# Mutational analysis of a nanobody designed against an immunity protein 35 domain

The target was an immunity protein 35 domain-containing protein from Betaproteobacteria.

Target sequence: MTLDLSAAKRLALEYLAEQQAQPGGVPCAIVDSRVVEDNEGWYFAYQSVEFLTTGDINASLVGNWPVFVSRDGLRVGPRRPDKLR

Starting nanobody (VHH), numbered sequentially along the chain: QVKLEESGGGLVQAGGSLRLSCAASERLFDNSLVAWFRQAPGAEREFVAVIILADGVAYYADSVKGRFTISRDNAKVTVYLQMNNLKREDTAVYFCAVDESPGFSLEPEDFDYWGQGTQVTVSS

Co-folded model of the target and the binder:
């Protein structure tokens, strides 16, 4: 089974929702124009909603690796992609 | 290796305008982040504006919203910062920076390439 982008994004959003529900979690959104695909799957960049709406750098997440979703949907979670150059 | 060159800085009176350019030595990836940071004497670099090259979506620090506009050319090798209604507190060295990795973090250490900076001085 191979996902398309829409299905992969739904899995990434579910992952983010689970993380946001933890104590101290903050609302986050996927930055669609930063989404990257390689042979193994998709990398969904995300950031806090507060930063994306206000520009307050103090609300910006740091160290937030993209949510990776494998093409078969069986691997979902933070992953640092290889550099392209 | 990508090299970045800023230009367009200078001395301008308060209320005036400047347009900064950041030219890349080679074509950037479509989904790259290109950002402007600035640094006043004795301060840390602070975020000013960022654009995603693929779709031109931009984000701005609150202190510059409505006054500054970041944009890019069609070839995606030059990024601009139009600065209007300049204030004395805008005085700083302005740096362009590029992040080609997937993600969205605006920490300076997460950017792959940096220009050497261009001085903007706003006088009364």
């Amino acid at each position: 089974m191979t996902l398309d982008l829409s299905a992969a994004k739904r899995l990434a959003l579910e992952y983010l929702a689970e993380q946001q529900a933890q104590p101290g979690g903050v609302p986050c959104a996927i930055v669609d124009s930063r989404v990257v695909e390689d042979n193994e799957g998709w990398y969904f960049a995300y950031q806090s909603v507060e930063f994306l709406t206000t520009g307050d750098i103090n609300a910006s997440l740091v160290g937030n690796w993209p949510v990776f979703v494998s093409r078969d949907g069986l691997r979902v979670g933070p992953r640092r992609p290889d550099k392209l150059r | 290796q990508v090299k970045l060159e800023e230009s367009g800085g200078g001395l301008v009176q308060a209320g005036g305008s400047l347009r900064l350019s950041c030219a890349a030595s080679e074509r950037l990836f479509d989904n790259s982040l290109v950002a402007w940071f600035r640094q006043a004497p004795g301060a840390e670099r602070e975020f000013v504006a960022v654009i995603i090259l693929a779709d031109g979506v931009a984000y701005y620090a609150d202190s510059v919203k409505g006054r500054f506009t970041i944009s890019r050319d069609n070839a995606k090798v030059t990024v601009y910062l139009q600065m209007n209604n300049l204030k004395r507190e805008d005085t700083a060295v302005y740096f362009c920076a590029v992040d080609e990795s997937p993600g969205f973090s605006l920490e300076p250490e997460d950017f792959d390439y940096w220009g050497q900076g261009t001085q903007v001085t706003v006088s009364s």

All structures and binding outcomes were predicted computationally, and none was measured.

Step 1. The N31T/S101M variant, set against the starting design, was predicted to be a stronger binder. In CDR1, Thr31 kept the backbone hydrogen bond of Asn31 to target Arg34 and added packing against target Val36. In CDR3, Met101 likewise kept its backbone bond to Arg34 while reaching target Pro81, Asp82 and Lys83, and binder Pro102 gained contact with target Tyr43. Added nonpolar surface plausibly helped, although neither mutation was tested alone. This variant became the parent.

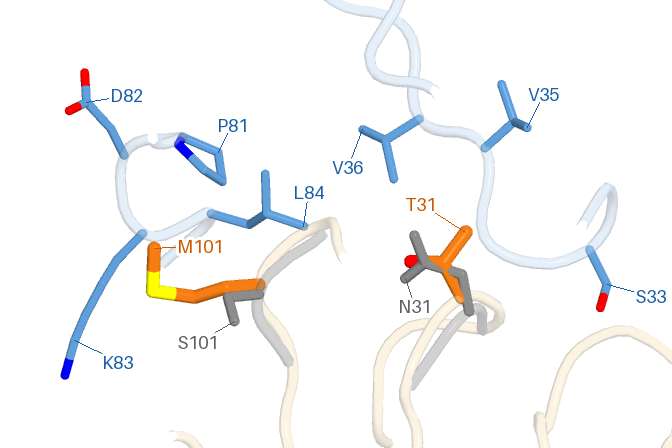
N31T and S101M, with old side chains in gray, new ones in orange and target residues, including Val36, Pro81, Asp82 and Lys83, in blue. Dashes in these pictures mark polar contacts in a single prediction; only those that persist from model to model count as bonds in the text.

Step 2. The P108A variant's predicted engagement with the target intensified. Neither proline nor alanine at this CDR3 position contacted the target consistently. In the binder framework, Lys65 moved its hydrogen bond from the backbone of target Thr54 to that of Gly55, and Phe47 lost contact with target Phe51. These shifts did not clearly explain the gain, though removing proline may have relaxed the loop. P108A was carried forward.

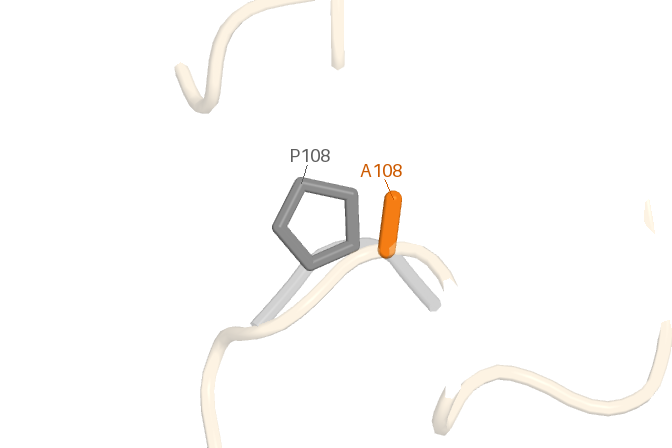
P108A, with no target residue close enough to be drawn.

Step 3. T31S was predicted to leave the binder far less able to bind the target. Ser31 preserved the backbone hydrogen bond to target Arg34 but lost the packing that the parent's Thr31 made against Arg34 and Val36. Serine lacks only threonine's methyl group, which suggested that this small nonpolar contact mattered. Thr31 was retained.

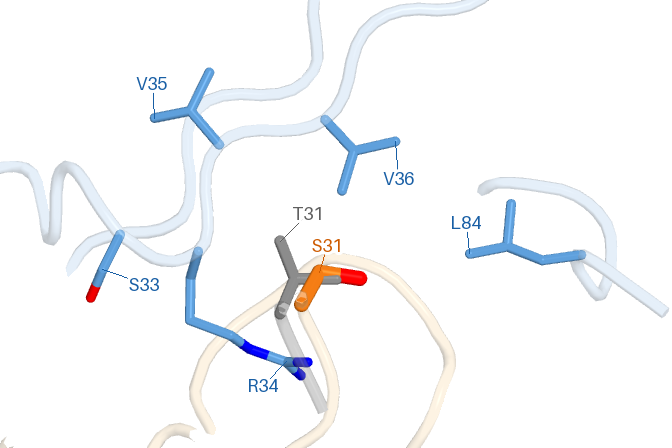
T31S beside target Ser33, Arg34, Val35, Val36 and Leu84.

Step 4. According to the model, T31L greatly diminished binding. The variant could not be placed reliably on the target, so its contacts were unknown. Leucine is longer than threonine and branches farther from the backbone, and it may not have fitted against target Arg34 and Val36. The parent was kept.

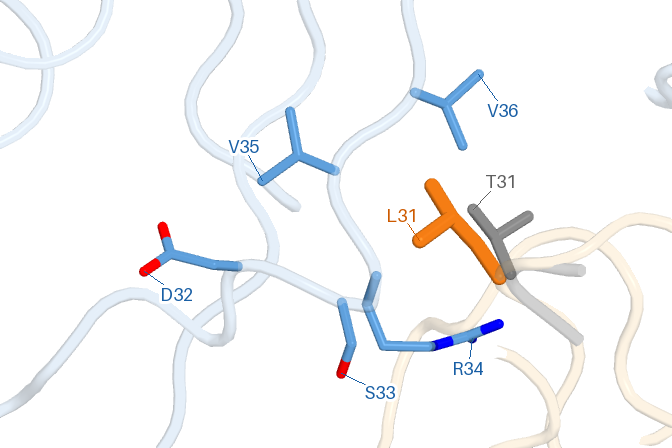
T31L laid onto the parent's pose, near target Asp32, Ser33, Arg34, Val35 and Val36.

Step 5. Introducing T31Y into the binder sharply lowered its predicted affinity. Tyr31 kept the backbone bond to target Arg34 and the contact with Val36, and it reached target Leu84, but it no longer packed against Arg34. Binder Lys65 also switched back from target Gly55 to Thr54. Together with serine and leucine, this result suggested a site suited to the compact, branched shape of threonine, which stayed in place.

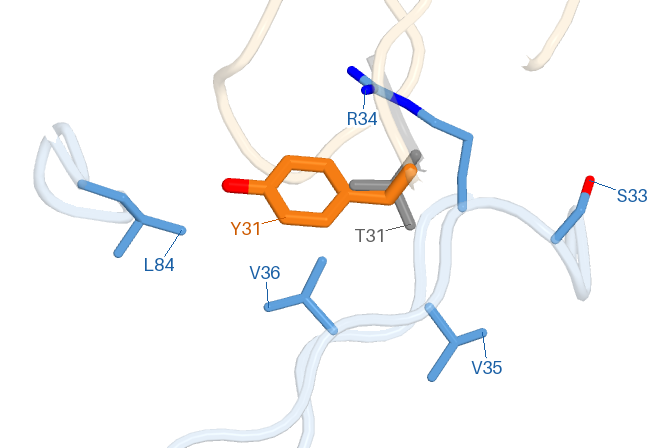
T31Y beside target Ser33, Arg34, Val35, Val36 and Leu84.

Step 6. Compared with the parent, the L33S variant was modelled as a much weaker binder. The new CDR1 serine still touched target Arg34, as leucine had. However, binder Thr31 lost its packing against Arg34, Phe104 lost contact with target Phe51, and Lys65 lost its bond to target Gly55. Leucine may have covered the aliphatic part of the arginine better and so steadied the wider interface. The mutation was discarded.

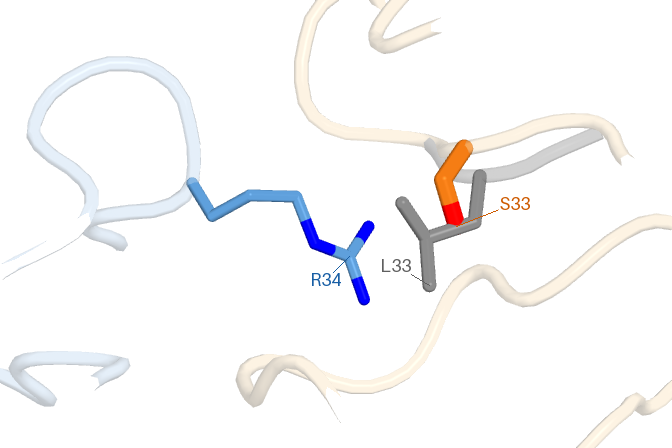
L33S beside target Arg34.

Step 7. With P102N, computed engagement with the target strengthened. Pro102 in CDR3 had rested against target Val36, Tyr43 and Pro81, whereas Asn102 lay against target Arg80. Binder Asp110 gained a salt bridge to Arg80, while Met101 lost its backbone bond to target Arg34. A more flexible, polar residue may have let the loop form a charge pair that outweighed the lost contacts. This variant became the parent.

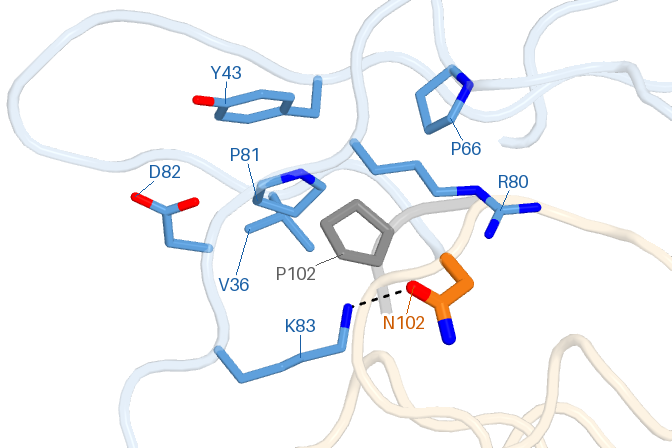
P102N among target residues including Val36, Tyr43, Arg80 and Pro81.

Step 8. The G103I variant was expected to be far less able to bind the target. Ile103 in CDR3 kept glycine's backbone hydrogen bond to target Arg34 and added contact with target Trp65. However, binder Met101 lost its packing against target Pro81, and Asp110 lost its salt bridge to target Arg80. The branched side chain probably distorted a loop that relied on glycine's small size or backbone freedom. Gly103 was retained.

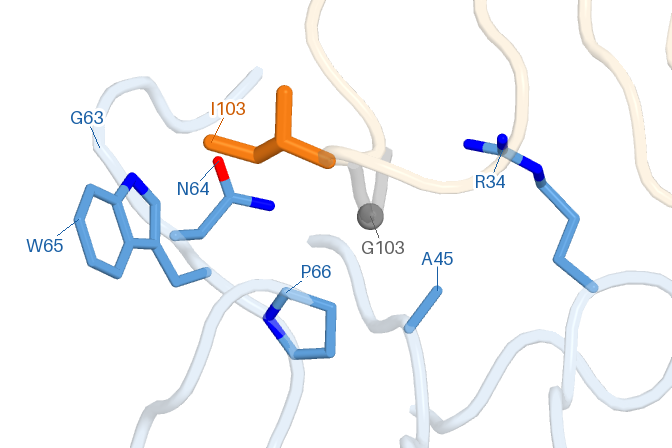
G103I among target residues including Arg34, Asn64, Trp65 and Pro66.

Step 9. The model indicated that L106G greatly diminished binding. Leu106 in CDR3 had packed against target Phe51 and Ile57, both in helices, whereas glycine only grazed Ile57 and Ser60. Binder Asp110 exchanged its salt bridge to target Arg80 for a hydrogen bond to the backbone of target Gly63, and Asn102 gained a hydrogen bond to Arg80. These polar contacts apparently could not make up for uncovering a hydrophobic patch. The parent was unchanged.

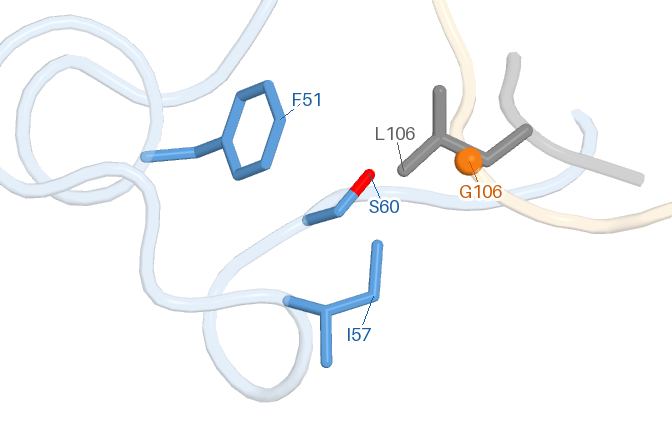
L106G beside target Phe51, Ile57 and Ser60.

Step 10. Introducing L28Q lowered the binder's computed affinity. Both leucine and glutamine at this CDR1 position made only glancing contact with target Arg85, and binder Met101 gained contact with target Asp82. The contacts did not explain the decline, and Leu28 was kept.

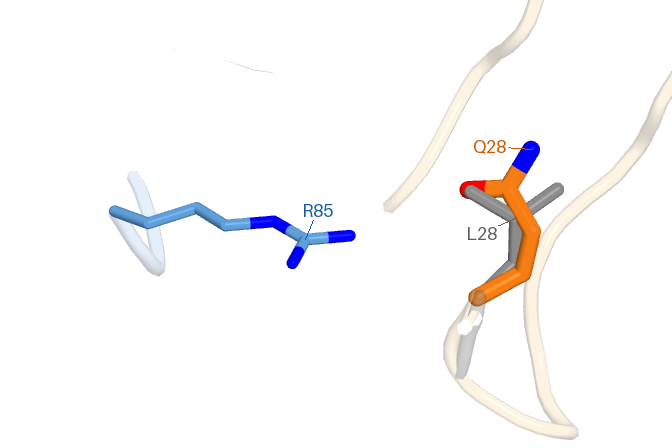
L28Q beside target Arg85.

Step 11. The L33S variant, now made from the parent carrying Asn102, was predicted to be a far weaker binder than that parent. Leu33 had packed against target Arg34, and with serine no reliable binding arrangement emerged. The agreement with step 6 suggested that leucine's nonpolar bulk mattered with either version of CDR3, and it was again retained.

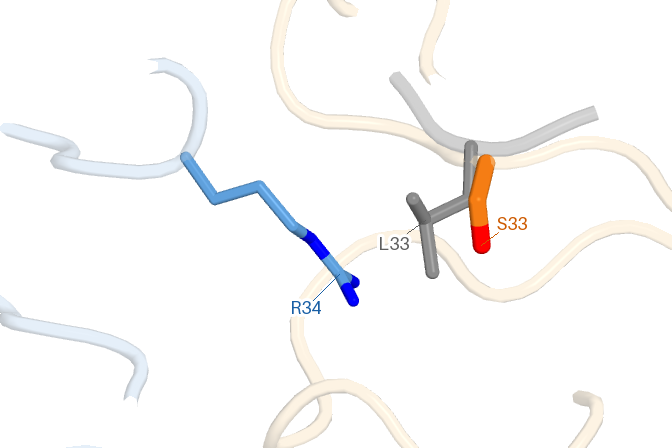
L33S with target Arg34 alongside.

Step 12. The Y113N variant's modelled engagement with the target faded. Tyr113, at the end of CDR3, had only brushed target Arg85, and asparagine made no persistent contact. So marginal a contact was a weak explanation, and the aromatic ring may instead have supported the base of the loop. The mutation was not carried forward.

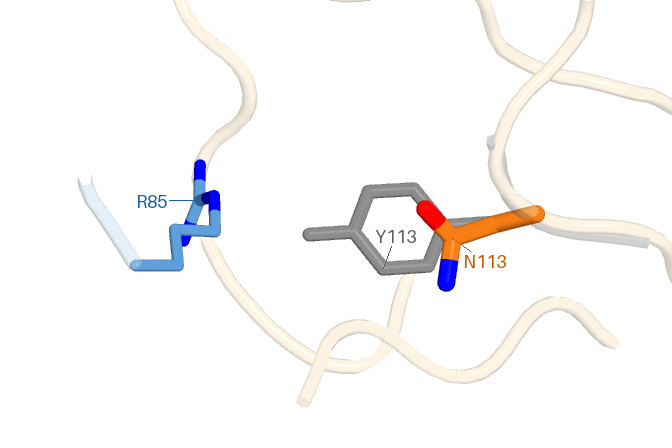
Y113N beside target Arg85.

Step 13. Together, L28E and Y59F were predicted to leave the binder much less able to bind the target. Glu28 lost leucine's light contact with target Arg85 and formed no salt bridge despite its opposite charge. In CDR2, Phe59 still packed against target Phe51 and Leu52 but, lacking the hydroxyl, no longer reached Gly55. Binder Phe29 and Thr31 also lost packing against target Arg85 and Arg34, respectively, which suggested a disturbed CDR1. The effects of the two mutations could not be separated, and neither was kept.

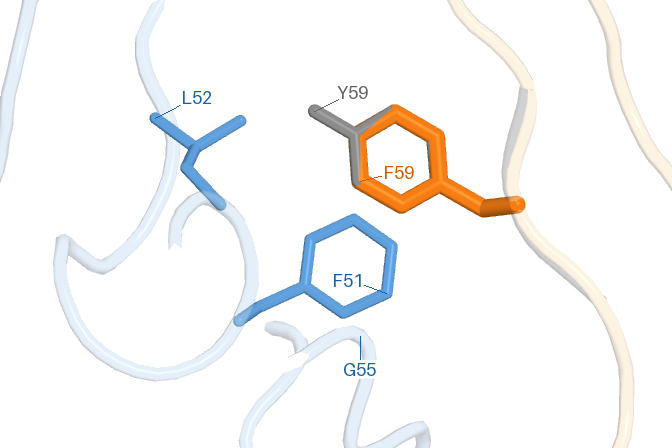
Y59F beside target Phe51, Leu52 and Gly55.

Step 14. In the model, R27F diminished binding. This CDR1 position bonded to target Arg85 through its backbone both before and after the mutation, so the contacts did not account for the result. Placing an aromatic ring at a possibly exposed site may have been unfavorable. Arg27 was retained.

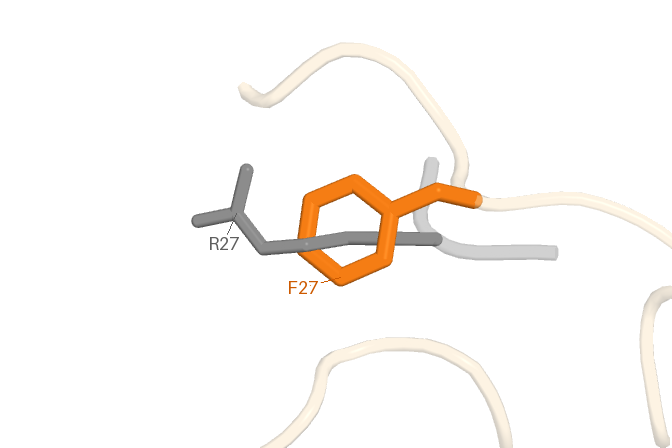
R27F, with no target residue near enough to be shown.

Step 15. Introducing Y59K and F104Y greatly lowered predicted affinity, and no dependable complex was obtained. In the parent, Tyr59 had covered target Phe51, Leu52 and Gly55. Phe104 in CDR3 had packed against target Val31, Gln47, Phe51 and Leu52, with backbone hydrogen bonds to Gln47 and Asn64. A charge at position 59, an added hydroxyl at 104, or both may have been poorly tolerated on this largely nonpolar surface. Both mutations were discarded.

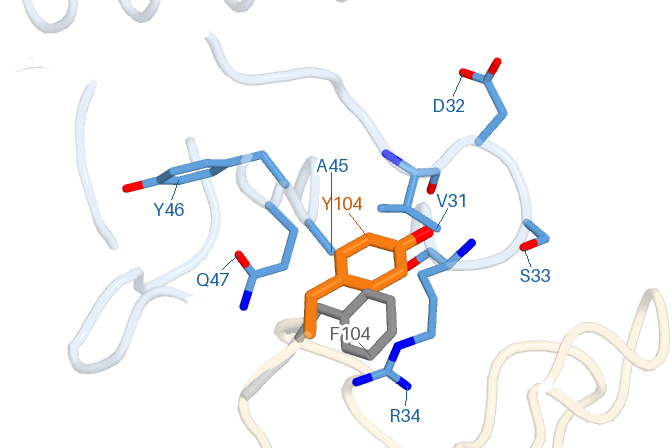
F104Y laid onto the parent's pose, near target residues including Val31, Arg34, Tyr46 and Gln47.

Step 16. Set against the parent, the V57K/A58S variant was computed to be a weaker binder. Neither CDR2 position had a lasting contact with the target before or after mutation. The contacts therefore offered no explanation, and the loss could not be assigned to either change. The parent was kept.

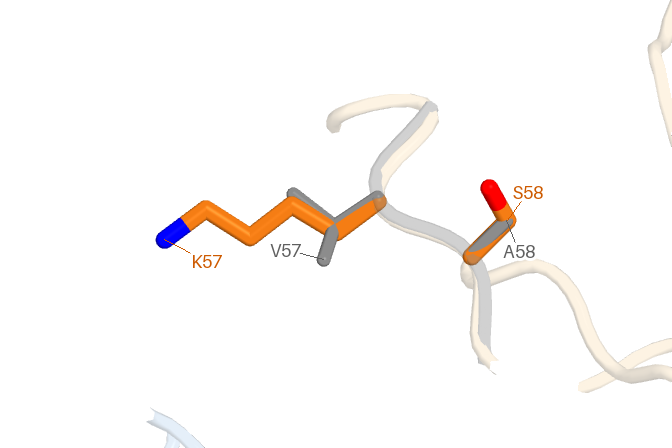
V57K and A58S, with no target residue close enough to be drawn.

The best design overall was the parent from step 7, carrying N31T, S101M, P102N and P108A. It was predicted to bind far better than the starting nanobody, and its interface was modelled with confidence.

Final sequence: QVKLEESGGGLVQAGGSLRLSCAASERLFDTSLVAWFRQAPGAEREFVAVIILADGVAYYADSVKGRFTISRDNAKVTVYLQMNNLKREDTAVYFCAVDEMNGFSLEAEDFDYWGQGTQVTVSS

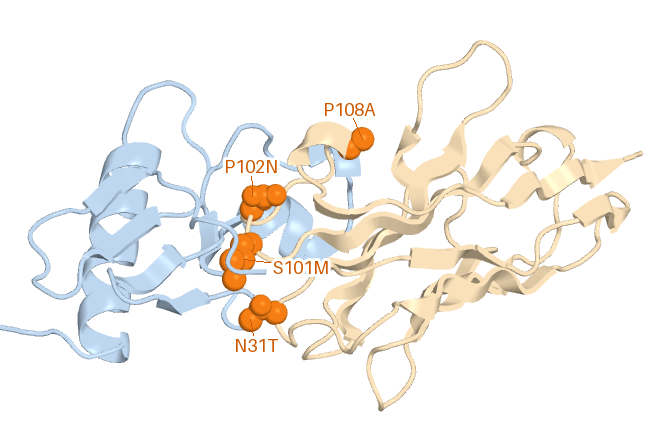
The whole final complex, with the target in pale blue, the binder in pale orange and the side chains that differ from the start as orange spheres.

Overall, the predictions favored a binder that enclosed target Arg34. This involved a salt bridge from binder Asp99, backbone hydrogen bonds from Thr31, Asp99 and Gly103, and nonpolar packing from Leu33 and Ile52. Compact threonine, which also met target Val36, suited position 31 better than serine, leucine or tyrosine, and glycine suited position 103 better than isoleucine.

On the hydrophobic patch of target Phe51, Leu52 and Ile57, the predictions favored large aromatic or aliphatic side chains, supplied by binder Tyr59, Phe104 and Leu106. Near the target's C terminus, the favored design paired acidic binder residues with arginines: Glu26 and Glu100 with target Arg85, and Asp110 with target Arg80. It also placed the long, nonpolar Met101 against target Val36, Pro81 and Lys83, and did better with asparagine at 102 and alanine at 108 than with proline.

The predictions disfavored shrinking binder Leu33 or Leu106, making positions 59 and 104 more polar together, and adding bulk at 31 or 103, even when it created new contacts. The replacements tried at binder Arg27, Leu28, Tyr113 and the Val57/Ala58 pair also lowered predicted binding, so having little side-chain contact with the target did not make a position free to change.